The target is a HEPN domain-containing protein from Reyranella sp.

Target sequence: MASEPATAWLAVVDDDLRQVVNNLHGPLPSLAGAAYHCQQAAEKLVKAVLVETRIAFPKTHDIGALIGLLPASHPLKTKLADLAKLTPYGVAYRYPAEDIWELPSTATIETWKVVIEEIRQSL

Starting nanobody, numbered sequentially like the target: QVQLVESGGGLVQAGGSLRLSCAASGFTGRIFNMYWYRQAPGKEREWVAAIYIRERSTEYADSVKGRFTISRDNAKNTVYLQMNSLKPEDTAVYYCYVYSRGSYWGQGTQVTVSA

In silico complex, binder last:
């Protein structure tokens, strides 16, 4: 029941994680694409946790806004909170004039991916 | 320095109205989304309303749809929450939230709705 909607979110997380790999190691690599899909995976992972916790949430790409809904005692809150910094990568804002972001290195993206995968596996 | 300052809370009878304000100052990054949350005593924080500036759209939790309206004054860099037809279950501390190169929460403003 509550886990079925969470399962749908988790399936999309798995799709985004595959796209991170494709954008890092595929025939046409793209750090921007890999960072984008990391943000998408993280966002949907938080949404899956919110659904499982039965917490209503806005339809937003803002990971910090979503994490702010988790109780302080939630066992995943601290690990998920580290992913809020991915928020800038999640939309077609790769070029906003007022937000300064440099493309992350491959190593940085791999670190984000590992954190997302570890949390994903614990669900 | 970056600040979010809520105001407009208070005591009101059921069926009444209040208008909350959240004034944002000191931000160096662009603000794309602004949100209202609330937390009642002994309950978990819940999302109330969102305004998506770039999309020019708003979104509401089911419990407040039709009663609450979020809006923004770009000239004043201020977001508002017009709360009509207030109920005792709307009693909570109301928080403003913004993401702009980091997560920022306001201090909260108390809304108390008496029967």
């Amino acid at each position: 029941m509550a886990s079925e909607p969470a399962t749908a979110w988790l399936a999309v997380v798995d799709d985004d994680l595959r796209q991170v790999v494709n954008n890092l190691h595929g025939p046409l690599p793209s750090l921007a694409g890999a960072a984008y899909h990391c943000q998408q995976a993280a966002e949907k992972l938080v949404k899956a946790v919110l659904v499982e916790t039965r917490i209503a949430f806005p339809k937003t790409h803002d990971i910090g806004a979503l994490i702010g809904l988790l109780p302080a005692s939630h066992p995943l809150k601290t690990k998920l909170a580290d992913l809020a910094k991915l928020t800038p990568y999640g939309v077609a804002y790769r070029y906003p004039a007022e937000d300064i972001w440099e493309l992350p290195s491959t190593a940085t993206i791999e670190t984000w991916k590992v954190v997302i995968e570890e949390i994903r596996q614990s669900l | 320095q970056v600040q979010l300052v809520e105001s407009g809370g208070g005591l009101v009878q059921a069926g009444g109205s209040l208008r909350l304000s959240c004034a944002a100052s000191g931000f160096t990054g662009r603000i794309f989304n602004m949100y209202w949350y609330r937390q009642a005593p002994g309950k978990e924080r819940e999302w109330v309303a969102a305004i998506y500036i770039r999309e020019r759209s708003t979104e509401y939790a089911d419990s407040v749809k039709g009663r609450f309206t979020i809006s923004r004054d770009n000239a004043k860099n201020t977001v508002y929450l017009q709360m009509n037809s207030l109920k005792p279950e709307d009693t909570a501390v109301y928080y403003c939230y913004v993401y702009s190169r980091g997560s920022y929460w306001g201090q909260g403003t108390q809304v108390t709705v008496s029967a």

All structures and binding effects described here are computed, not measured.

The first step is F32L+Y35W in CDR1. F32 grazes the target's E98 and D99, while Y35 hydrogen-bonds to target T60 and packs against D62 and A65. The pair is predicted to destabilize the complex greatly, leaving no reliable pose. Tryptophan is bulkier and lacks tyrosine's hydroxyl, which may matter, but the two mutations cannot be judged separately.

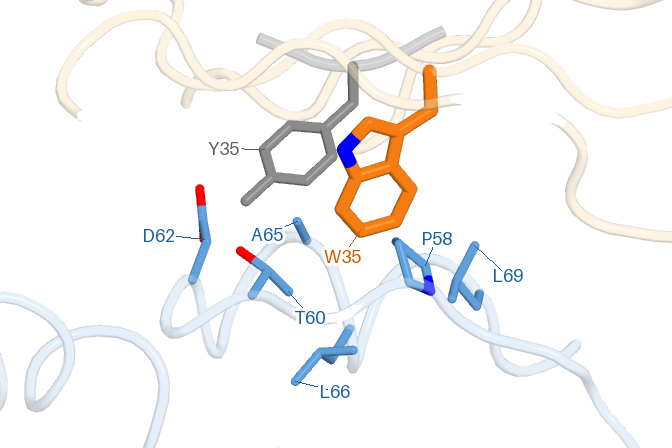
Y35W near target T60, D62 and A65, with the old side chain gray, the new one orange and target residues blue. The close-ups each come from a single predicted structure, whose polar contacts are dashed; the text follows the consensus of the predictions, so the two can differ.

E59Y replaces a CDR2 glutamate that lies against the target's P58 and K59 and hydrogen-bonds to the K59 backbone. Strong destabilization is predicted, and the model finds no convincing placement. A rigid ring probably fits this loop less well than a flexible acid beside a lysine.

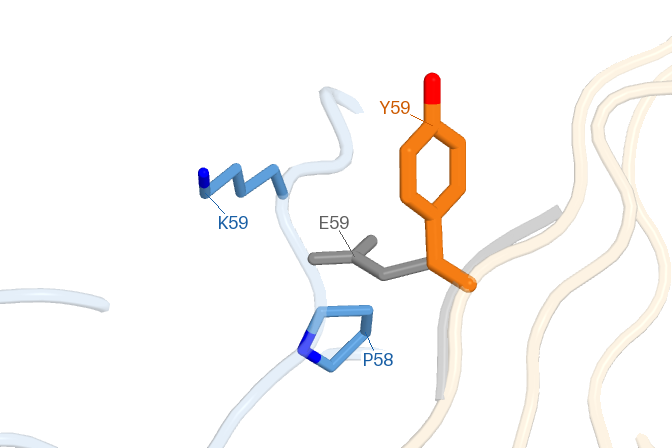
E59Y beside target P58 and K59.

F32D+T58I changes the phenylalanine that brushes target E98 and D99, along with a CDR2 threonine that has no lasting target contact. This step is predicted to stabilize the complex and becomes the parent sequence. Neither new residue holds a contact, although binder E55 gains a hydrogen bond to target Y95 and binder Y99 loses touch with P88. The benefit may be indirect and cannot be assigned to either mutation.

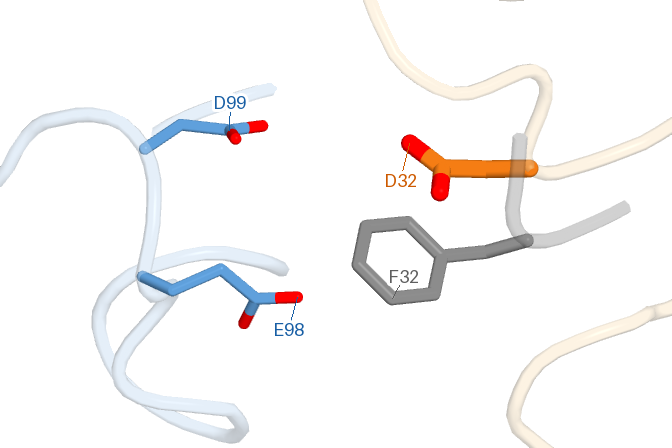
F32D near target E98 and D99.

In CDR3, Y99M replaces a tyrosine resting on the target's D62 and T87. The complex is predicted to be more stable, so M99 is carried forward. Methionine keeps both contacts, and binder R101 now packs against target W101. A slimmer, flexible side chain may let the loop settle more closely.

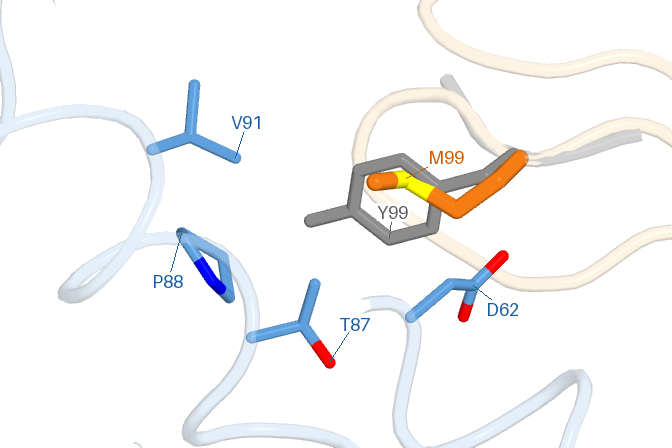
Y99M with target D62, T87, P88 and V91.

Y35E alters a residue that now hydrogen-bonds to target T60 and D62 and packs against D62 and A65. Predicted stability is essentially unchanged, and the parent sequence keeps Y35. The binder shifts, placing E35 against target P58. Its N33 and E44 gain hydrogen bonds to the backbone of target K59 and A72, perhaps offsetting losses that include the salt bridge from binder R30 to target E98.

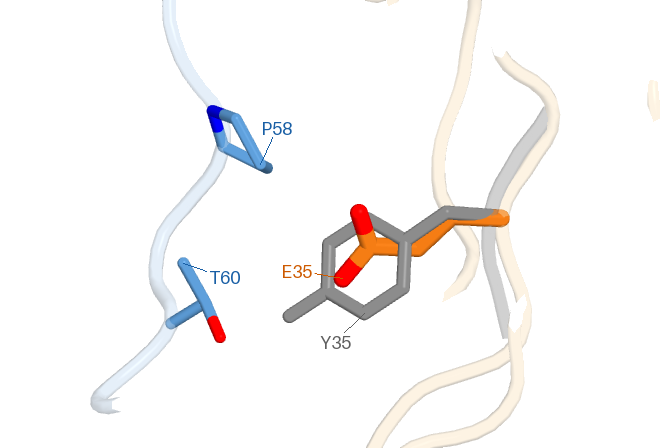
Y35E near target P58 and T60.

R30M removes the CDR1 arginine that packs against and pairs with target E98. The mutation is predicted to destabilize the complex sharply. Methionine only skims E98, suggesting that in this pose a long side chain is insufficient without the positive charge.

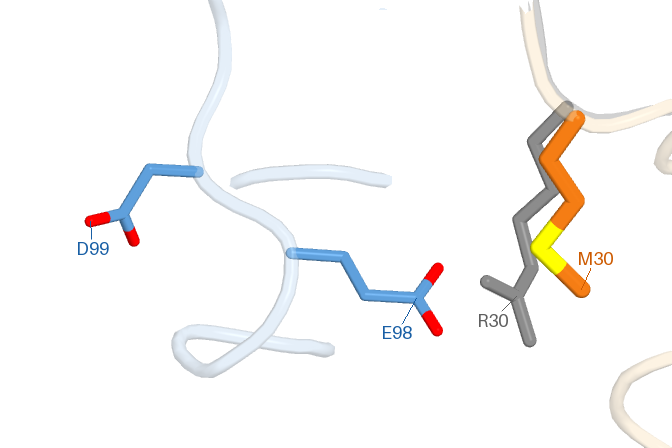
R30M near target E98 and D99.

Y52E+R54K changes two CDR2 residues: Y52 rests on target T60, and R54 lies against Y95 while forming salt bridges with E98 and D99. A large loss of stability is predicted, with no dependable pose. Lysine preserves the charge but not arginine's flat, multiply bonding tip, and glutamate gives up an aromatic surface. Either could be responsible.

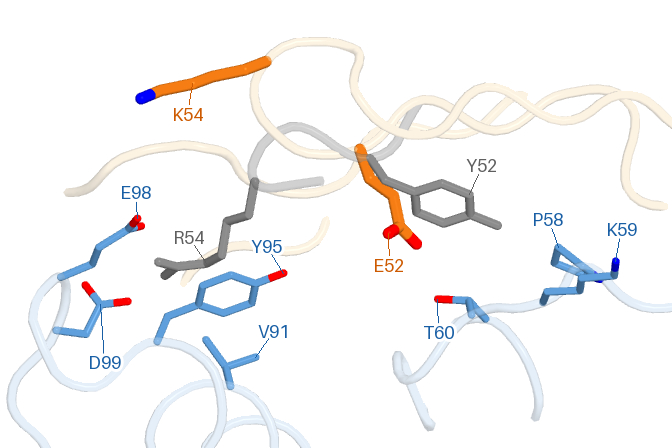
Y52E+R54K with target K59, T60, Y95, E98 and D99.

E55I replaces the CDR2 glutamate that hydrogen-bonds to target Y95. It is predicted to destabilize the complex severely, and no credible pose emerges. Isoleucine cannot accept that bond, which may help hold the loop in place.

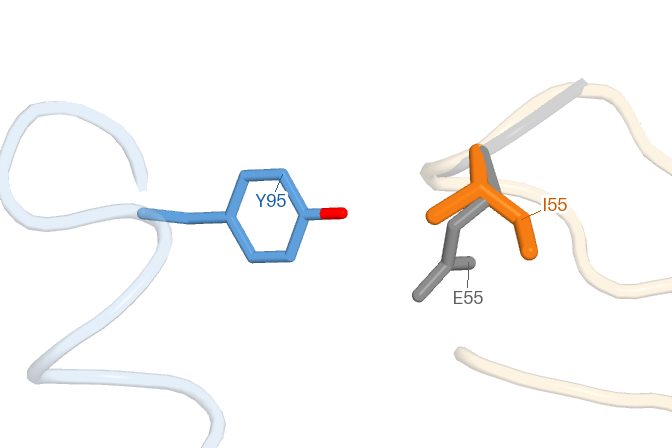
E55I beside target Y95.

E55I+E59Y combines two earlier mutations, removing the glutamates that bond to target Y95 and the K59 backbone. The complex is predicted to be less stable than with the parent sequence. The nanobody docks differently, with I55 against target A32, G33 and Y36, and Y59 against L28. The milder penalty than for either single mutation probably reflects this alternative placement rather than a repair of the original interface.

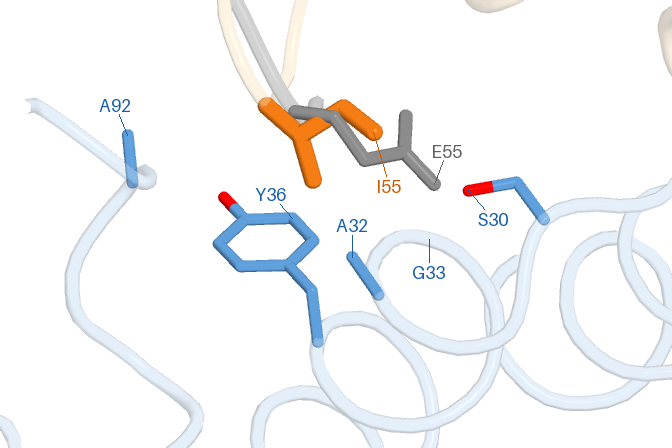
E55I near target A32, G33 and Y36.

Y35I+E55Q changes the tyrosine bonded to target T60 and D62 and the glutamate bonded to Y95. The prediction is heavy destabilization, without a trustworthy pose. Isoleucine has neither ring nor hydroxyl, while glutamine can still hydrogen-bond but is uncharged. Their separate costs are unknown.

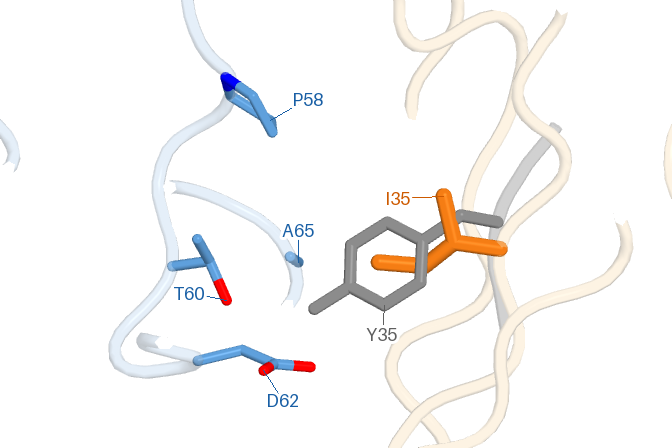
Y35I near target P58, T60, D62 and A65.

R30T puts a small polar residue in place of the arginine paired with target E98. This is predicted to destabilize the complex. Threonine just reaches target D99, and binder R101 loses its packing against target W101. The missing charge is again a plausible cause, though the contacts do not explain why threonine costs less than methionine.

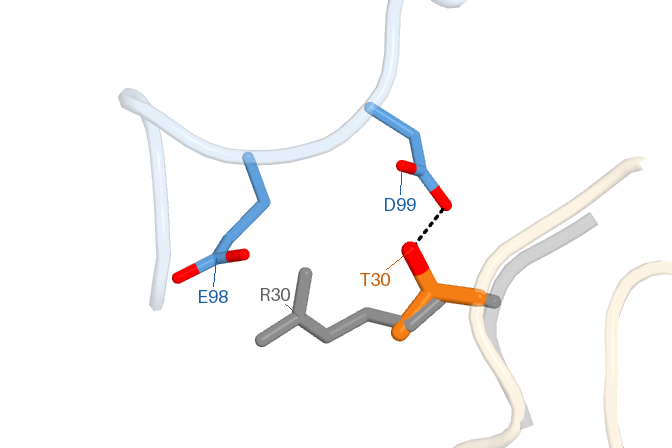
R30T near target E98 and D99.

R101P changes the CDR3 arginine that leans on the target's W101. Predicted stability falls steeply, and the model settles on no clear pose. Proline removes both reach and charge, and it may also distort the loop's backbone.

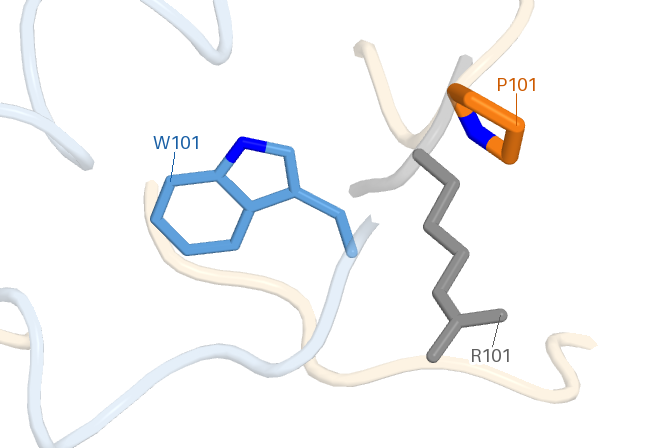
R101P beside target W101.

Y52L+S103N alters the CDR2 tyrosine lying on target T60 and a CDR3 serine that grazes G64. Together they are predicted to destabilize the complex greatly, and the placement becomes uncertain. Leucine may be a poor substitute for the ring, or asparagine may crowd the target; this step cannot distinguish the two.

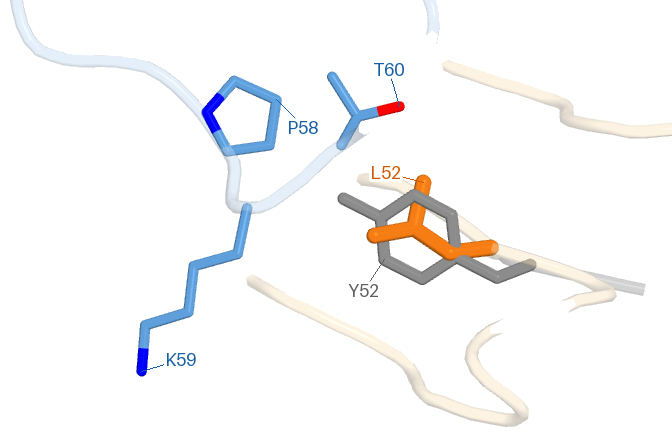
Y52L near target P58, K59 and T60.

Y97Q replaces a CDR3 tyrosine that packs against target D62 and A65, hydrogen-bonding to D62 and the A65 backbone. The mutation is predicted to stabilize the complex and joins the parent sequence. Glutamine keeps only the D62 hydrogen bond, and the pose shifts. Binder Y35 leaves D62 and A65 to pack against P58 and T60 and bond to the K59 backbone. Binder R30 loses its salt bridge, while binder R101 now pairs with target E98. The smaller side chain may permit a better overall fit.

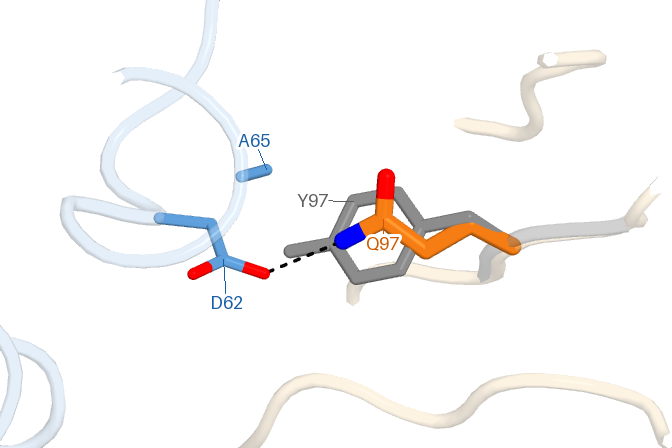
Y97Q near target D62 and A65.

Y52E+R101L acts on this shifted interface, where Y52 packs against target K59 and bonds to its backbone, and R101 pairs with E98. The complex is predicted to be far less stable. E52 holds no lasting contact, and L101 merely brushes target V91 and W101. Binder E59 picks up contacts with K59, but these apparently cannot make up for the combined loss.

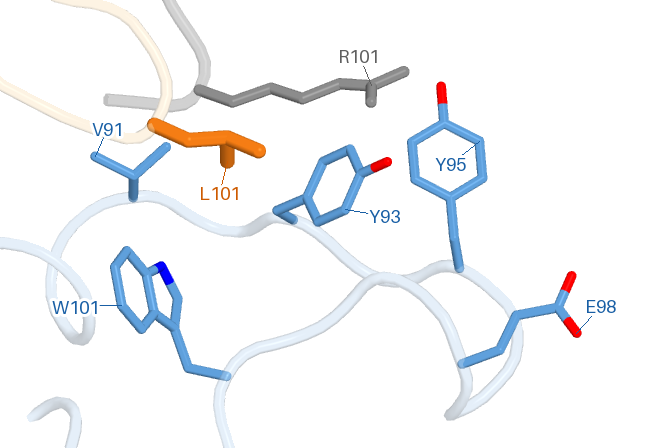
R101L near target V91, E98 and W101.

Y35S shrinks the tyrosine that covers target P58 and T60 and bonds to the K59 backbone. Strong destabilization is predicted. Serine makes no persistent contact, and binder R101 trades its salt bridge with target E98 for a backbone hydrogen bond. A hydroxyl on so short a side chain probably cannot reach the loop, which even glutamate touched in the earlier parent sequence.

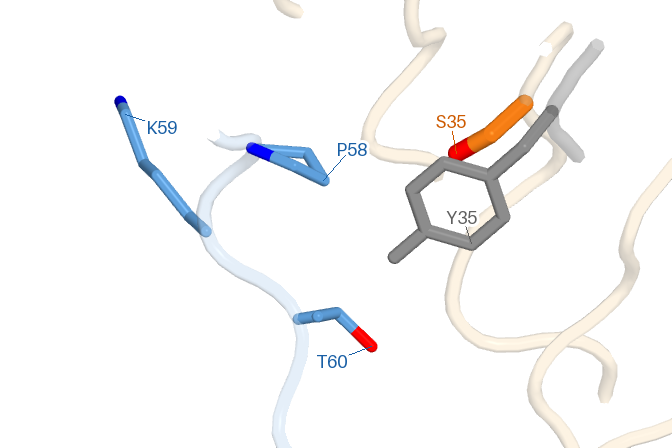
Y35S near target P58, K59 and T60.

Y52E alone replaces the other tyrosine bonded to the target's K59 backbone. It is predicted to destabilize the complex substantially. Glutamate still lies against K59 but loses the hydrogen bond, and new packing by binder R54 and E59 does not compensate. Tyrosine's shape and hydroxyl seem more useful here than a charge opposite to the lysine's.

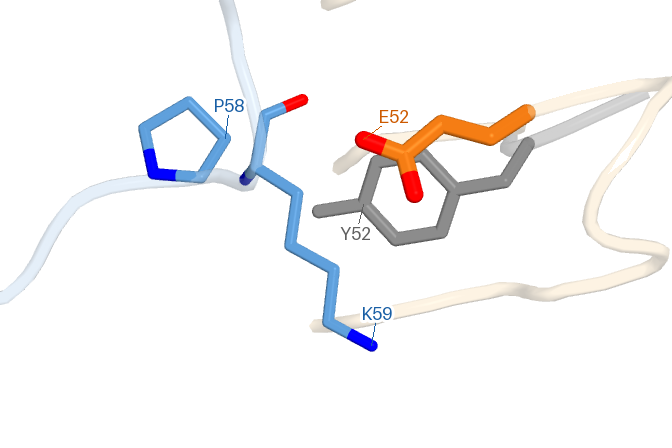
Y52E beside target P58 and K59.

D32I+R54D changes a CDR1 aspartate with no regular target contact and an arginine that now sits near the like-charged target R94. The pair is predicted to destabilize the complex severely, leaving no reliable pose. Reversing the charge might seem helpful beside R94, but it could bring an acid near target E98 and D99, the arginine's earlier partners. D32I may also contribute.

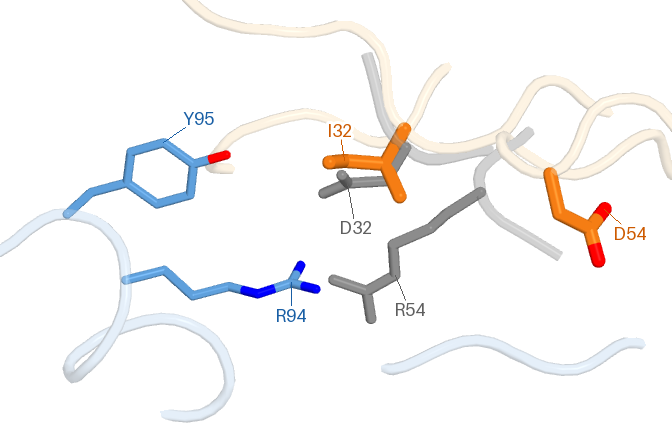
D32I+R54D with target R94 and Y95 drawn.

The best design carries F32D+T58I+Y97Q+Y99M. It is predicted to form a much more stable complex than the starting nanobody, with moderate confidence in the modelled interface.

Final sequence: QVQLVESGGGLVQAGGSLRLSCAASGFTGRIDNMYWYRQAPGKEREWVAAIYIRERSIEYADSVKGRFTISRDNAKNTVYLQMNSLKPEDTAVYYCQVMSRGSYWGQGTQVTVSA

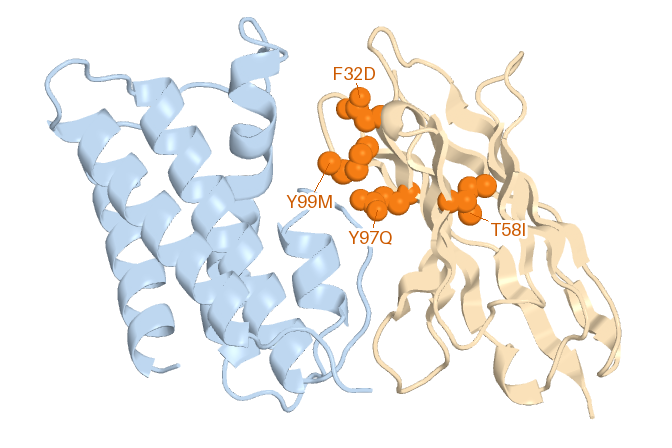
The final complex, with the target pale blue, the binder pale orange and the mutated side chains as orange spheres.

The predictions favor a binder that covers the target's P58–T60 loop with tyrosines at positions 35 and 52, both hydrogen-bonding to the K59 backbone. At target D62, they favor glutamine at binder position 97 and methionine at 99 over tyrosines, with S103 adding another hydrogen bond. Target E98 appears to want an arginine, supplied by binder R30 in the early pose and R101 in the final one. Framework residues W47, Y37, W105 and E44 meet target A56–P58, L69, A65 and P71–A72, respectively, but were never varied.

The predictions argue against serine at binder position 35, glutamate at 52, proline at 101 and uncharged replacements for an arginine paired with target E98. Isoleucine at 55 and tyrosine at 59 also fared poorly, though both were tested only before the pose shifted. D32 and I58 are best kept together, since their predicted benefit was never separated.